A binder for the META domain-containing protein from Tateyamaria faces a mixed chemical problem. The site is a helical stretch, flanked by loops, where nonpolar side chains lie beside acidic ones, and covering the former risks stripping water from the latter. All structures and binding outcomes here are computed predictions, not measurements.

Target: MIRSAAALLIGCGTLCQADGAATSWQLIELSGTAFSASATLTIGEDGQITGRAPCNRYAARLLNGGTAFEVGPIMATKMACPDLVAETVFFDILAEVANSETRDGFLILHAATGAEMVFKPAE

Starting antibody Fv: VH: QVQLQESGPGLVQPSQSLSITCTVSGFSLTLYWVHWVRQSPGKGLEWLGVIASAGRLLYNAAFISRLSISKDNSKSQVFFKMNSLQTNDTAIYFCVRSDILNFATDYWGQGTLVTVSA VL: DVLMTQTPLSLPVSLGDQASISCRSSQTNYYNGYYNSVEWYLQKPGQSPKLLIYKASNRFSGVPDRFSGSGSGTDFTLKISRVEAADLGVYYCFQPFRVPFTFGGGTKLEIK

In silico complex, binder last:
């Protein structure tokens, strides 16, 4: 039997659909401020989060399979680069995300601090 | 209501270690960064390092071989340890809060004088 | 390291004058024009520095509107429209975006 009825998560946007496609995103704003460094986020169907932060590659687990968006411990490579402050801010906020929504084709992650991360679809 | 207060030894002998505790109130260490800065007559203000909200550390490379910063979120305390002190490490040491959402380093502790003397 | 150069080193004024203090960074943050924020502090004798301006132009809570900050890229300015006795002390600029974070050398605002 296909998993369809109870998993119809129309209100959760694309993140609640477990249709098997990885969804890749690029960070463009952090709390209303343009994020000019490079940061990406890919959500695999198995709940693995991966991407490139400004200096390092990273991975984490999506711990919540419901309507919330809870990120587990973030593991990253240890390269130093000029963008290390931007990377540290990215990881700090990502570690505190509690909810997600999709709006006008953007992914918006909401942190407990009130910070917002706005992502556009990656190529 | 936001307060930071440093507590340290005052006098340290050369080649010994310095430990300072920053006790904070009015905010959560899980939501803010805490920096360490020192001020001396010869070198002015120097940034030493920072512990971020989730515990990531950034150090001034000039101090990284002898400096460690840690915290206990439940006790609202940040810990500063620096090894191998010399007389030119004599300074006032501050802990400083920053609000990463506005990129504001907004509240400073009162500072604690550390004198390194034989 | 980003060098923050303040001018002048000493700024003698009469009360009621306008004062202007310059801070120049040796680098701009290549990708991060938004994070090229400068902070300005006043330190009075025996006190900790107090934040006046963040993000180059935003006044911190409780700072009088006679203080204004401006600039972008590498050149930043703090202006005091009418100097009062409470404004005397040493002013510092600070860059919080590139490790190691660095302060300017200070500008002493003092009576002629």
């Amino acid at each position: 039997m296909i998993r369809s009825a109870a998993a119809l998560l129309i209100g959760c946007g694309t993140l609640c659909q477990a249709d098997g496609a990885a969804t890749s995103w690029q960070l463009i704003e952090l709390s209303g401020t343009a994020f000019s460094a490079s940061a990406t986020l890919t959500i695999g169907e198995d709940g693995q989060i991966t991407g490139r932060a400004p200096c390092n590659r990273y991975a984490a687990r999506l711990l919540n399979g419901g309507t919330a968006f809870e990120v587990g411990p973030i593991m990253a490579t240890k390269m130093a680069c000029p963008d290390l402050v931007a990377e540290t801010v990215f990881f700090d906020i990502l570690a505190e995300v509690a909810n997600s929504e999709t709006r006008d084709g953007f992914l918006i992650l909401h942190a407990a601090t009130g910070a917002e991360m706005v992502f556009k679809p990656a190529e | 209501q936001v307060q930071l207060q440093e507590s340290g030894p005052g006098l340290v002998q050369p080649s010994q270690s310095l430990s300072i505790t920053c006790t904070v109130s009015g905010f959560s260490l899980t939501l803010y960064w805490v920096h360490w800065v020192r001020q001396s007559p010869g070198k002015g203000l120097e940034w030493l390092g920072v512990i971020a909200s989730a515990g990531r550390l950034l150090y001034n490379a000039a101090f990284i071989s002898r400096l460690s910063i840690s915290k206990d979120n439940s006790k609202s305390q940040v810990f500063f340890k620096m090894n191998s002190l010399q007389t030119n490490d004599t300074a006032i040491y501050f802990c400083v809060r920053s609000d990463i959402l506005n990129f504001a380093t907004d509240y400073w502790g009162q500072g604690t004088l550390v004198t390194v003397s034989a | 390291d980003v060098l923050m150069t303040q001018t002048p080193l000493s700024l003698p004024v009469s009360l009621g004058d306008q004062a202007s203090i310059s801070c120049r960074s040796s680098q701009t943050n290549y990708y991060n024009g938004y994070y090229n924020s400068v902070e300005w502090y006043l330190q009075k004798p025996g006190q900790s520095p107090k934040l006046l301006i963040y993000k180059a132009s935003n006044r911190f809570s409780g700072v009088p509107d006679r203080f204004s900050g401006s600039g972008s890229g590498t050149d930043f300015t703090l202006k005091i429209s009418r100097v009062e006795a409470a404004d005397l002390g040493v002013y510092y600029c600070f860059q919080p975006f590139r490790v190691p974070f660095t302060f300017g050398g200070g500008t002493k605002l003092e009576i002629k």

Numbering is sequential along each chain. Each round mutates the working design, the best so far, which at first is the starting Fv.

## Round 1: Heavy 30 and 33, light 31

The mutations are heavy T30->R + heavy W33->F + light Y31->H. Heavy T30 grazes target E96, and light Y31 rests on target A37 and A86. Heavy W33 covers target V85, T88 and V89 and hydrogen-bonds to D92.

If these are made, binding is likely to be far poorer, and they are dropped. No reliable pose emerges. Phenylalanine lacks tryptophan's hydrogen-bond donor, a plausible but unisolated cause.

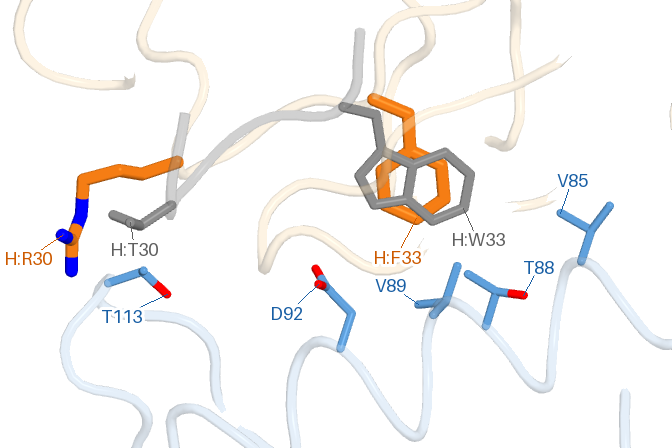
Heavy W33->F + T30->R near target V85, T88, V89, D92 and T113, with old side chains gray, new ones orange and target residues blue. In every panel, a dashed line is a polar contact in that particular model; the text goes by what most predictions agree on, which may be fewer bonds.

## Round 2: Heavy 101, light 34

In heavy L101->M + light Y34->I, the leucine being replaced brushes target S31, I93 and A115, and the tyrosine lies against target T33.

In this model, the pair appears to leave the binder worse at binding, and it is discarded. The complex is too uncertain to assign contacts or a cause.

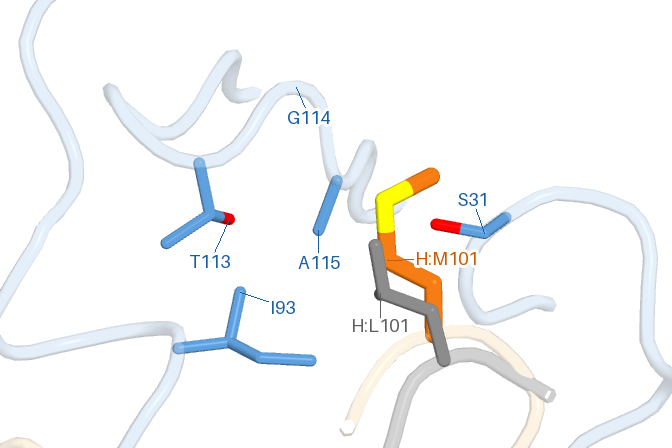
Heavy L101->M beside target S31, I93, T113, G114 and A115.

## Round 3: Heavy 31, light 34

Heavy L31->I + light Y34->R replaces residues that meet target T113 and T33, respectively.

Predicted binding after this change: greatly reduced, so the working design stands. No trustworthy pose shows whether isoleucine's branching or arginine's charge is responsible.

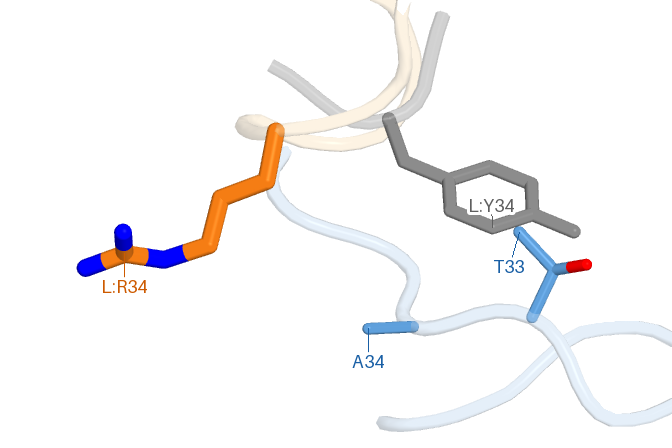
Light Y34->R, laid onto the earlier pose, near target T33 and A34.

## Round 4: Heavy 58, light 31

Next comes heavy L58->M + light Y31->K. The leucine, in CDR-H2, contacts target L84, and the tyrosine, in CDR-L1, contacts target A37 and A86.

Under these mutations, predicted binding is about the same, and neither is kept. Heavy M58 reaches target L84 and T88, and heavy R56 gains a salt bridge to target E87, but light K31 only skims target S36 and D83. Gains and losses may cancel.

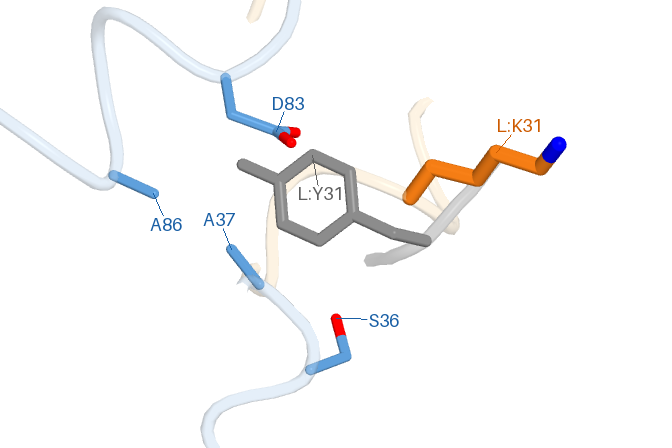
Light Y31->K among target S36, A37, D83 and A86.

## Round 5: Heavy 52, light 101

Heavy A52->M + light F101->Y enlarges an alanine lightly touching target T88 and D92, and adds a hydroxyl to a CDR-L3 ring resting on target V85.

If both are made, binding is likely to be much poorer, and they are rejected. No dependable pose results. Methionine may crowd the helix, or the hydroxyl may be buried without a partner.

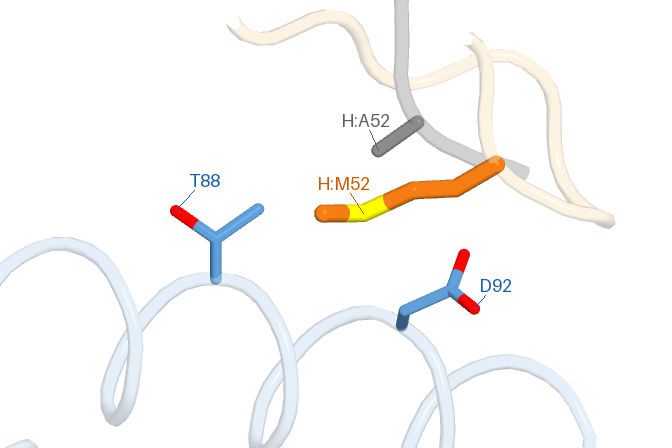
Heavy A52->M near target T88 and D92.

## Round 6: Heavy 58, light 101

Heavy L58->S + light F101->L shrinks the side chains covering target L84 and V85, respectively.

In this model, the pair appears to leave the binder far worse at binding, and it is set aside. Docking is uncertain, but less nonpolar cover over these adjacent helix residues could explain the loss.

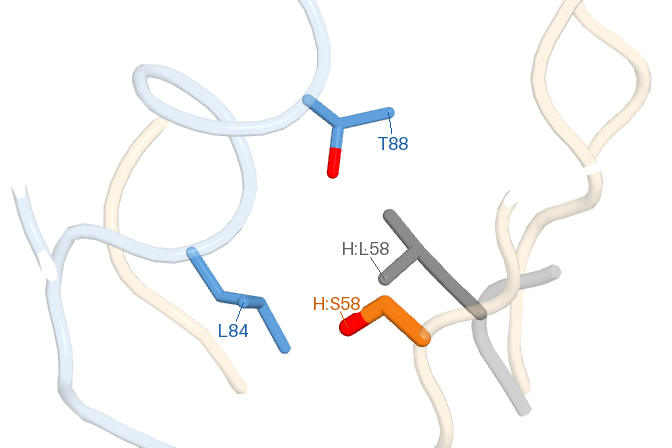
Heavy L58->S near target L84 and T88.

## Round 7: Heavy 33, light 34

The mutations are heavy W33->F + light Y34->L. The tryptophan spans target V85, T88 and V89 and bonds to D92, while the tyrosine contacts target T33.

Predicted binding after this pair: sharply reduced, with no credible pose, so neither stays. Both variants containing heavy F33 fare badly, suggesting that the indole's breadth and NH matter, although neither tests it alone.

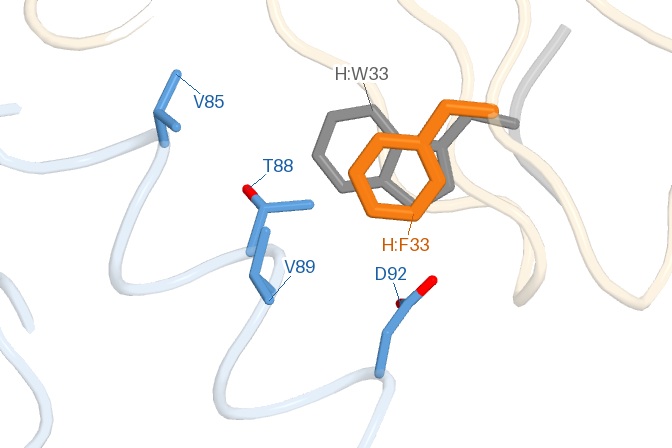
Heavy W33->F against target V85, T88, V89 and D92.

## Round 8: Light 34 and 98

Light Y34->V + R98->H alters the tyrosine on target T33 and a CDR-L3 arginine that just reaches target P82.

Under these mutations, predicted binding is essentially unaffected, and the working design stands. Light V34 grazes target T33, and light H98 makes no lasting contact. The light 34 ring seems dispensable here, so its removal alone may not explain the earlier losses.

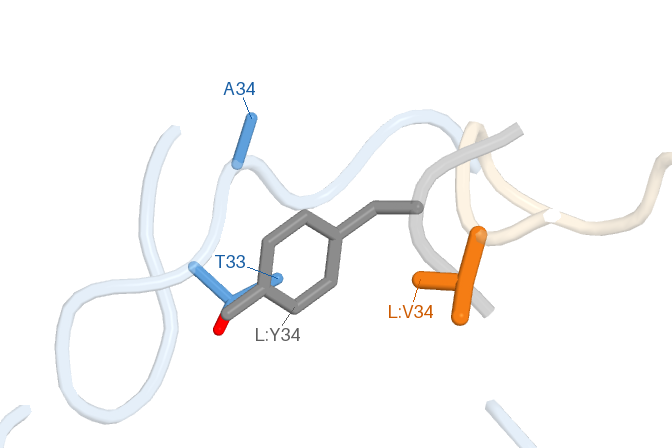
Light Y34->V beside target T33 and A34.

## Round 9: Light 31, 35 and 97

Light Y31->I + Y35->V + F97->L removes three rings. The first contacts target A37 and A86, the second target F35, and the third, faintly, target V85.

If all three are made, binding is likely to be comparable, and none is adopted. Light I31 settles on target V85 and A86, light V35 has no stable contact, and light L97 still brushes target V85. These rings appear to contribute little that aliphatic packing cannot replace.

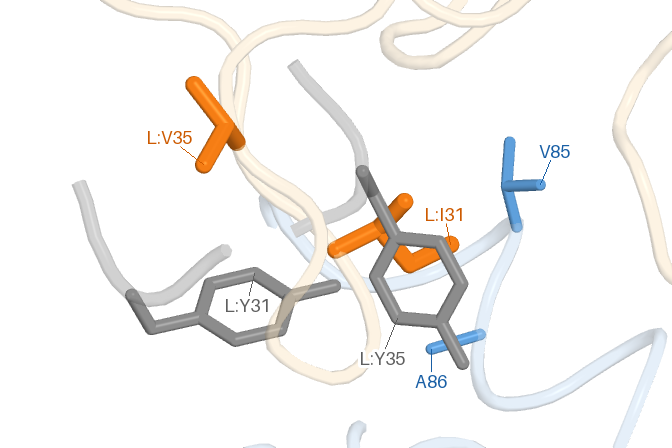
Light Y31->I + Y35->V with target V85 and A86, the old binder laid onto the new pose.

## Round 10: Heavy 52 and 54

Heavy A52->Y + A54->H puts two rings into CDR-H2. The first alanine skims target T88 and D92, and the second bonds to target D92 through its backbone.

In this model, the pair appears to leave the binder much worse at binding, and it is dropped. No convincing pose forms. As in round 5, added bulk may keep this loop from approaching the helix.

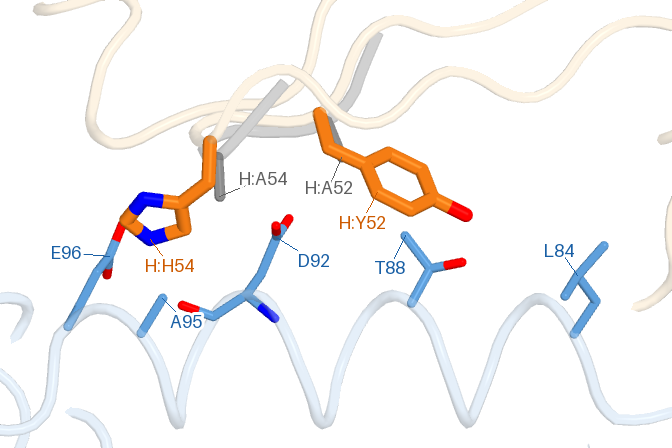
Heavy A52->Y + A54->H, laid onto the earlier pose, near target L84, T88, D92, A95 and E96.

## Round 11: Heavy 53, light 32

In heavy S53->I + light N32->L, the serine's backbone hydrogen-bonds to target D92, and the asparagine grazes target S36.

Predicted binding after this pair: improved, giving a new working design. Heavy I53 keeps the bond, which needs no hydroxyl, and also presses against target D92. Light L32 nestles among target L30, F35 and A86, while light R98 closes on target P82. Extra nonpolar burial probably helps, though either mutation could supply it.

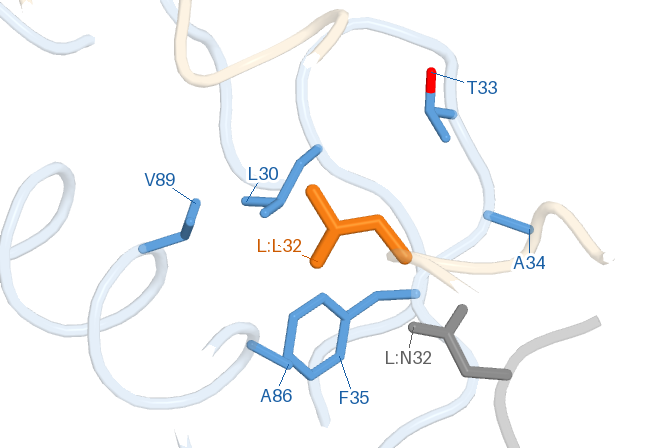
Light N32->L among target L30, T33, A34, F35, A86 and V89, the old binder laid onto the new pose.

## Round 12: Heavy 31 and 103, light 97

The mutations are heavy L31->R + heavy F103->L + light F97->L. The leucine contacts target T113. Both phenylalanines brush target V85, and the light-chain one also skims P82.

Under this trio, predicted binding is better, and all three carry forward. Heavy R31 retains target T113, and heavy L103 sits firmly on target V85, which light L97 grazes and light Y31 no longer packs against. Heavy I100 gains target I93, and light L32 gains a backbone hydrogen bond to target S36. Smaller side chains may let the helix seat more closely.

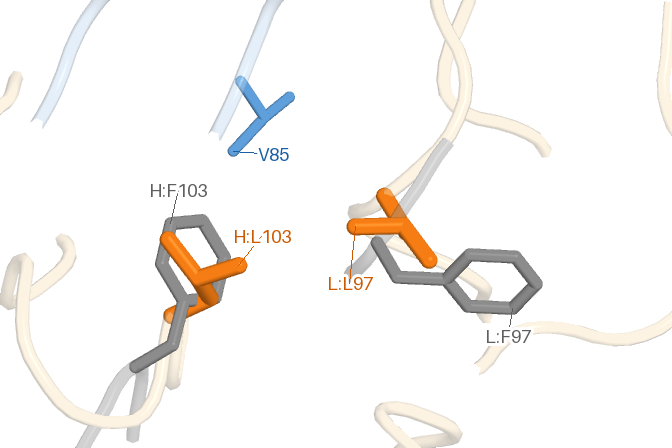
Heavy F103->L + light F97->L around target V85.

## Round 13: Heavy 54 and 58, light 96

Next is heavy A54->N + heavy L58->K + light P96->A. The alanine now both packs against and bonds to target D92, the leucine covers target L84, and the proline skims target V85.

If these are made, binding is likely to be far poorer, and they are discarded. The pose is unreliable. Crowding at target D92, charge beside target L84 or a looser CDR-L3 could each contribute.

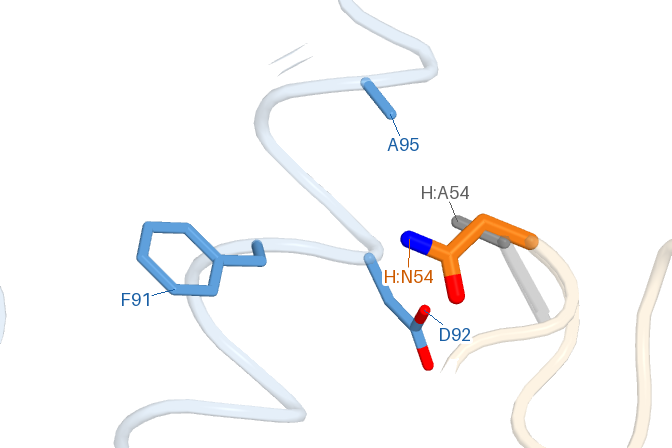
Heavy A54->N, laid onto the earlier pose, near target F91, D92 and A95.

## Round 14: Light 35 and 98

Light Y35->I + R98->Y replaces a tyrosine now lying on target T33 and the arginine on target P82.

In this model, the pair appears to leave the binder better at binding, and it joins the working design. Light Y98 contacts target P82, plausibly because aromatic faces suit proline rings. Light I35 only brushes target T33, while neighboring light Y34 gains a hydrogen bond to the backbone of target A34. Either change could account for the gain.

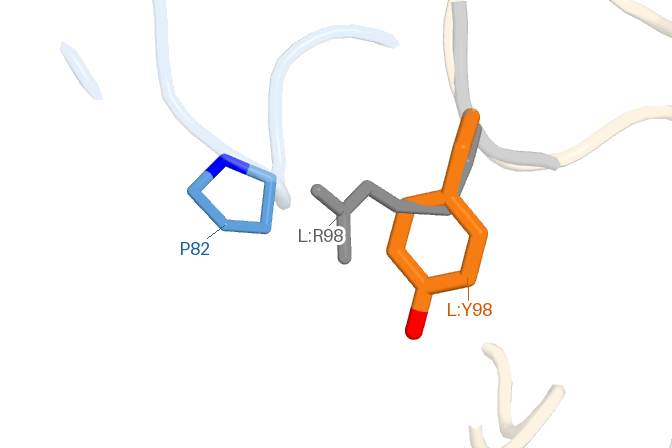
Light R98->Y against target P82.

## Round 15: Heavy 54, light 34

Heavy A54->G + light Y34->L removes the methyl group against target D92 and the tyrosine that now packs on and bonds to target A34.

Predicted binding after this pair: reduced, so neither is kept. Heavy G54 retains its backbone bond but loses the packing, and light L34 merely grazes target T33. Heavy R56 also loses its packing and salt bridge with target E87 and its hydrogen bond to T88. Lost contacts and glycine's flexibility may both matter.

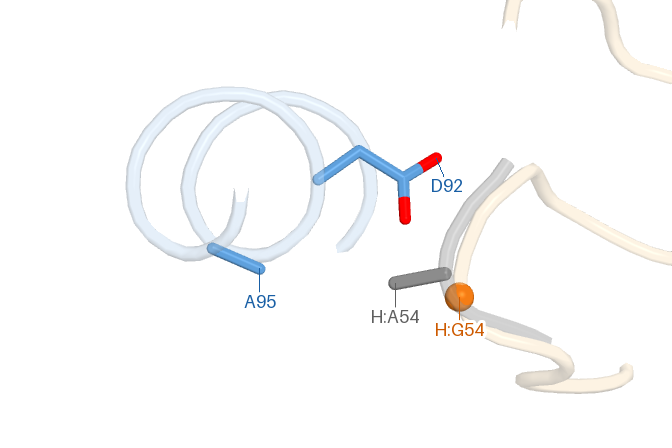
Heavy A54->G beside target D92 and A95.

## What the predictions favor

The best design comes from round 14. It combines heavy L31->R + S53->I + F103->L with light N32->L + Y35->I + F97->L + R98->Y, and is predicted to bind far better than the start, with a confidently modelled interface.

Final Fv: VH: QVQLQESGPGLVQPSQSLSITCTVSGFSLTRYWVHWVRQSPGKGLEWLGVIAIAGRLLYNAAFISRLSISKDNSKSQVFFKMNSLQTNDTAIYFCVRSDILNLATDYWGQGTLVTVSA VL: DVLMTQTPLSLPVSLGDQASISCRSSQTNYYLGYINSVEWYLQKPGQSPKLLIYKASNRFSGVPDRFSGSGSGTDFTLKISRVEAADLGVYYCFQPLYVPFTFGGGTKLEIK

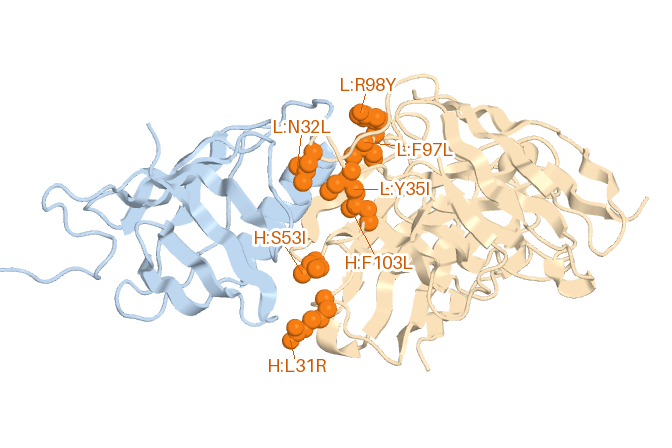
The final complex, with target pale blue, binder pale orange and side chains that differ from the start as orange spheres.

The predictions favor close nonpolar cover of the target's helix: heavy W33 across V85, T88 and V89, heavy L58 on L84, heavy I100 on V89, and heavy L103 and light F101 on V85. Target D92 takes hydrogen bonds from heavy W33 and the backbone of heavy I53 and A54, while heavy R56 pairs with target E87. At the rim, the models favor leucine at light 32 against target F35, and tyrosines at light 34 and 98 against target A34 and P82.

Because mutations always come in groups, the cautions are inferences. The predictions argue against bulk at heavy 52, anything larger or smaller than alanine at heavy 54, polar side chains at heavy 58, and replacing heavy W33 or light F101.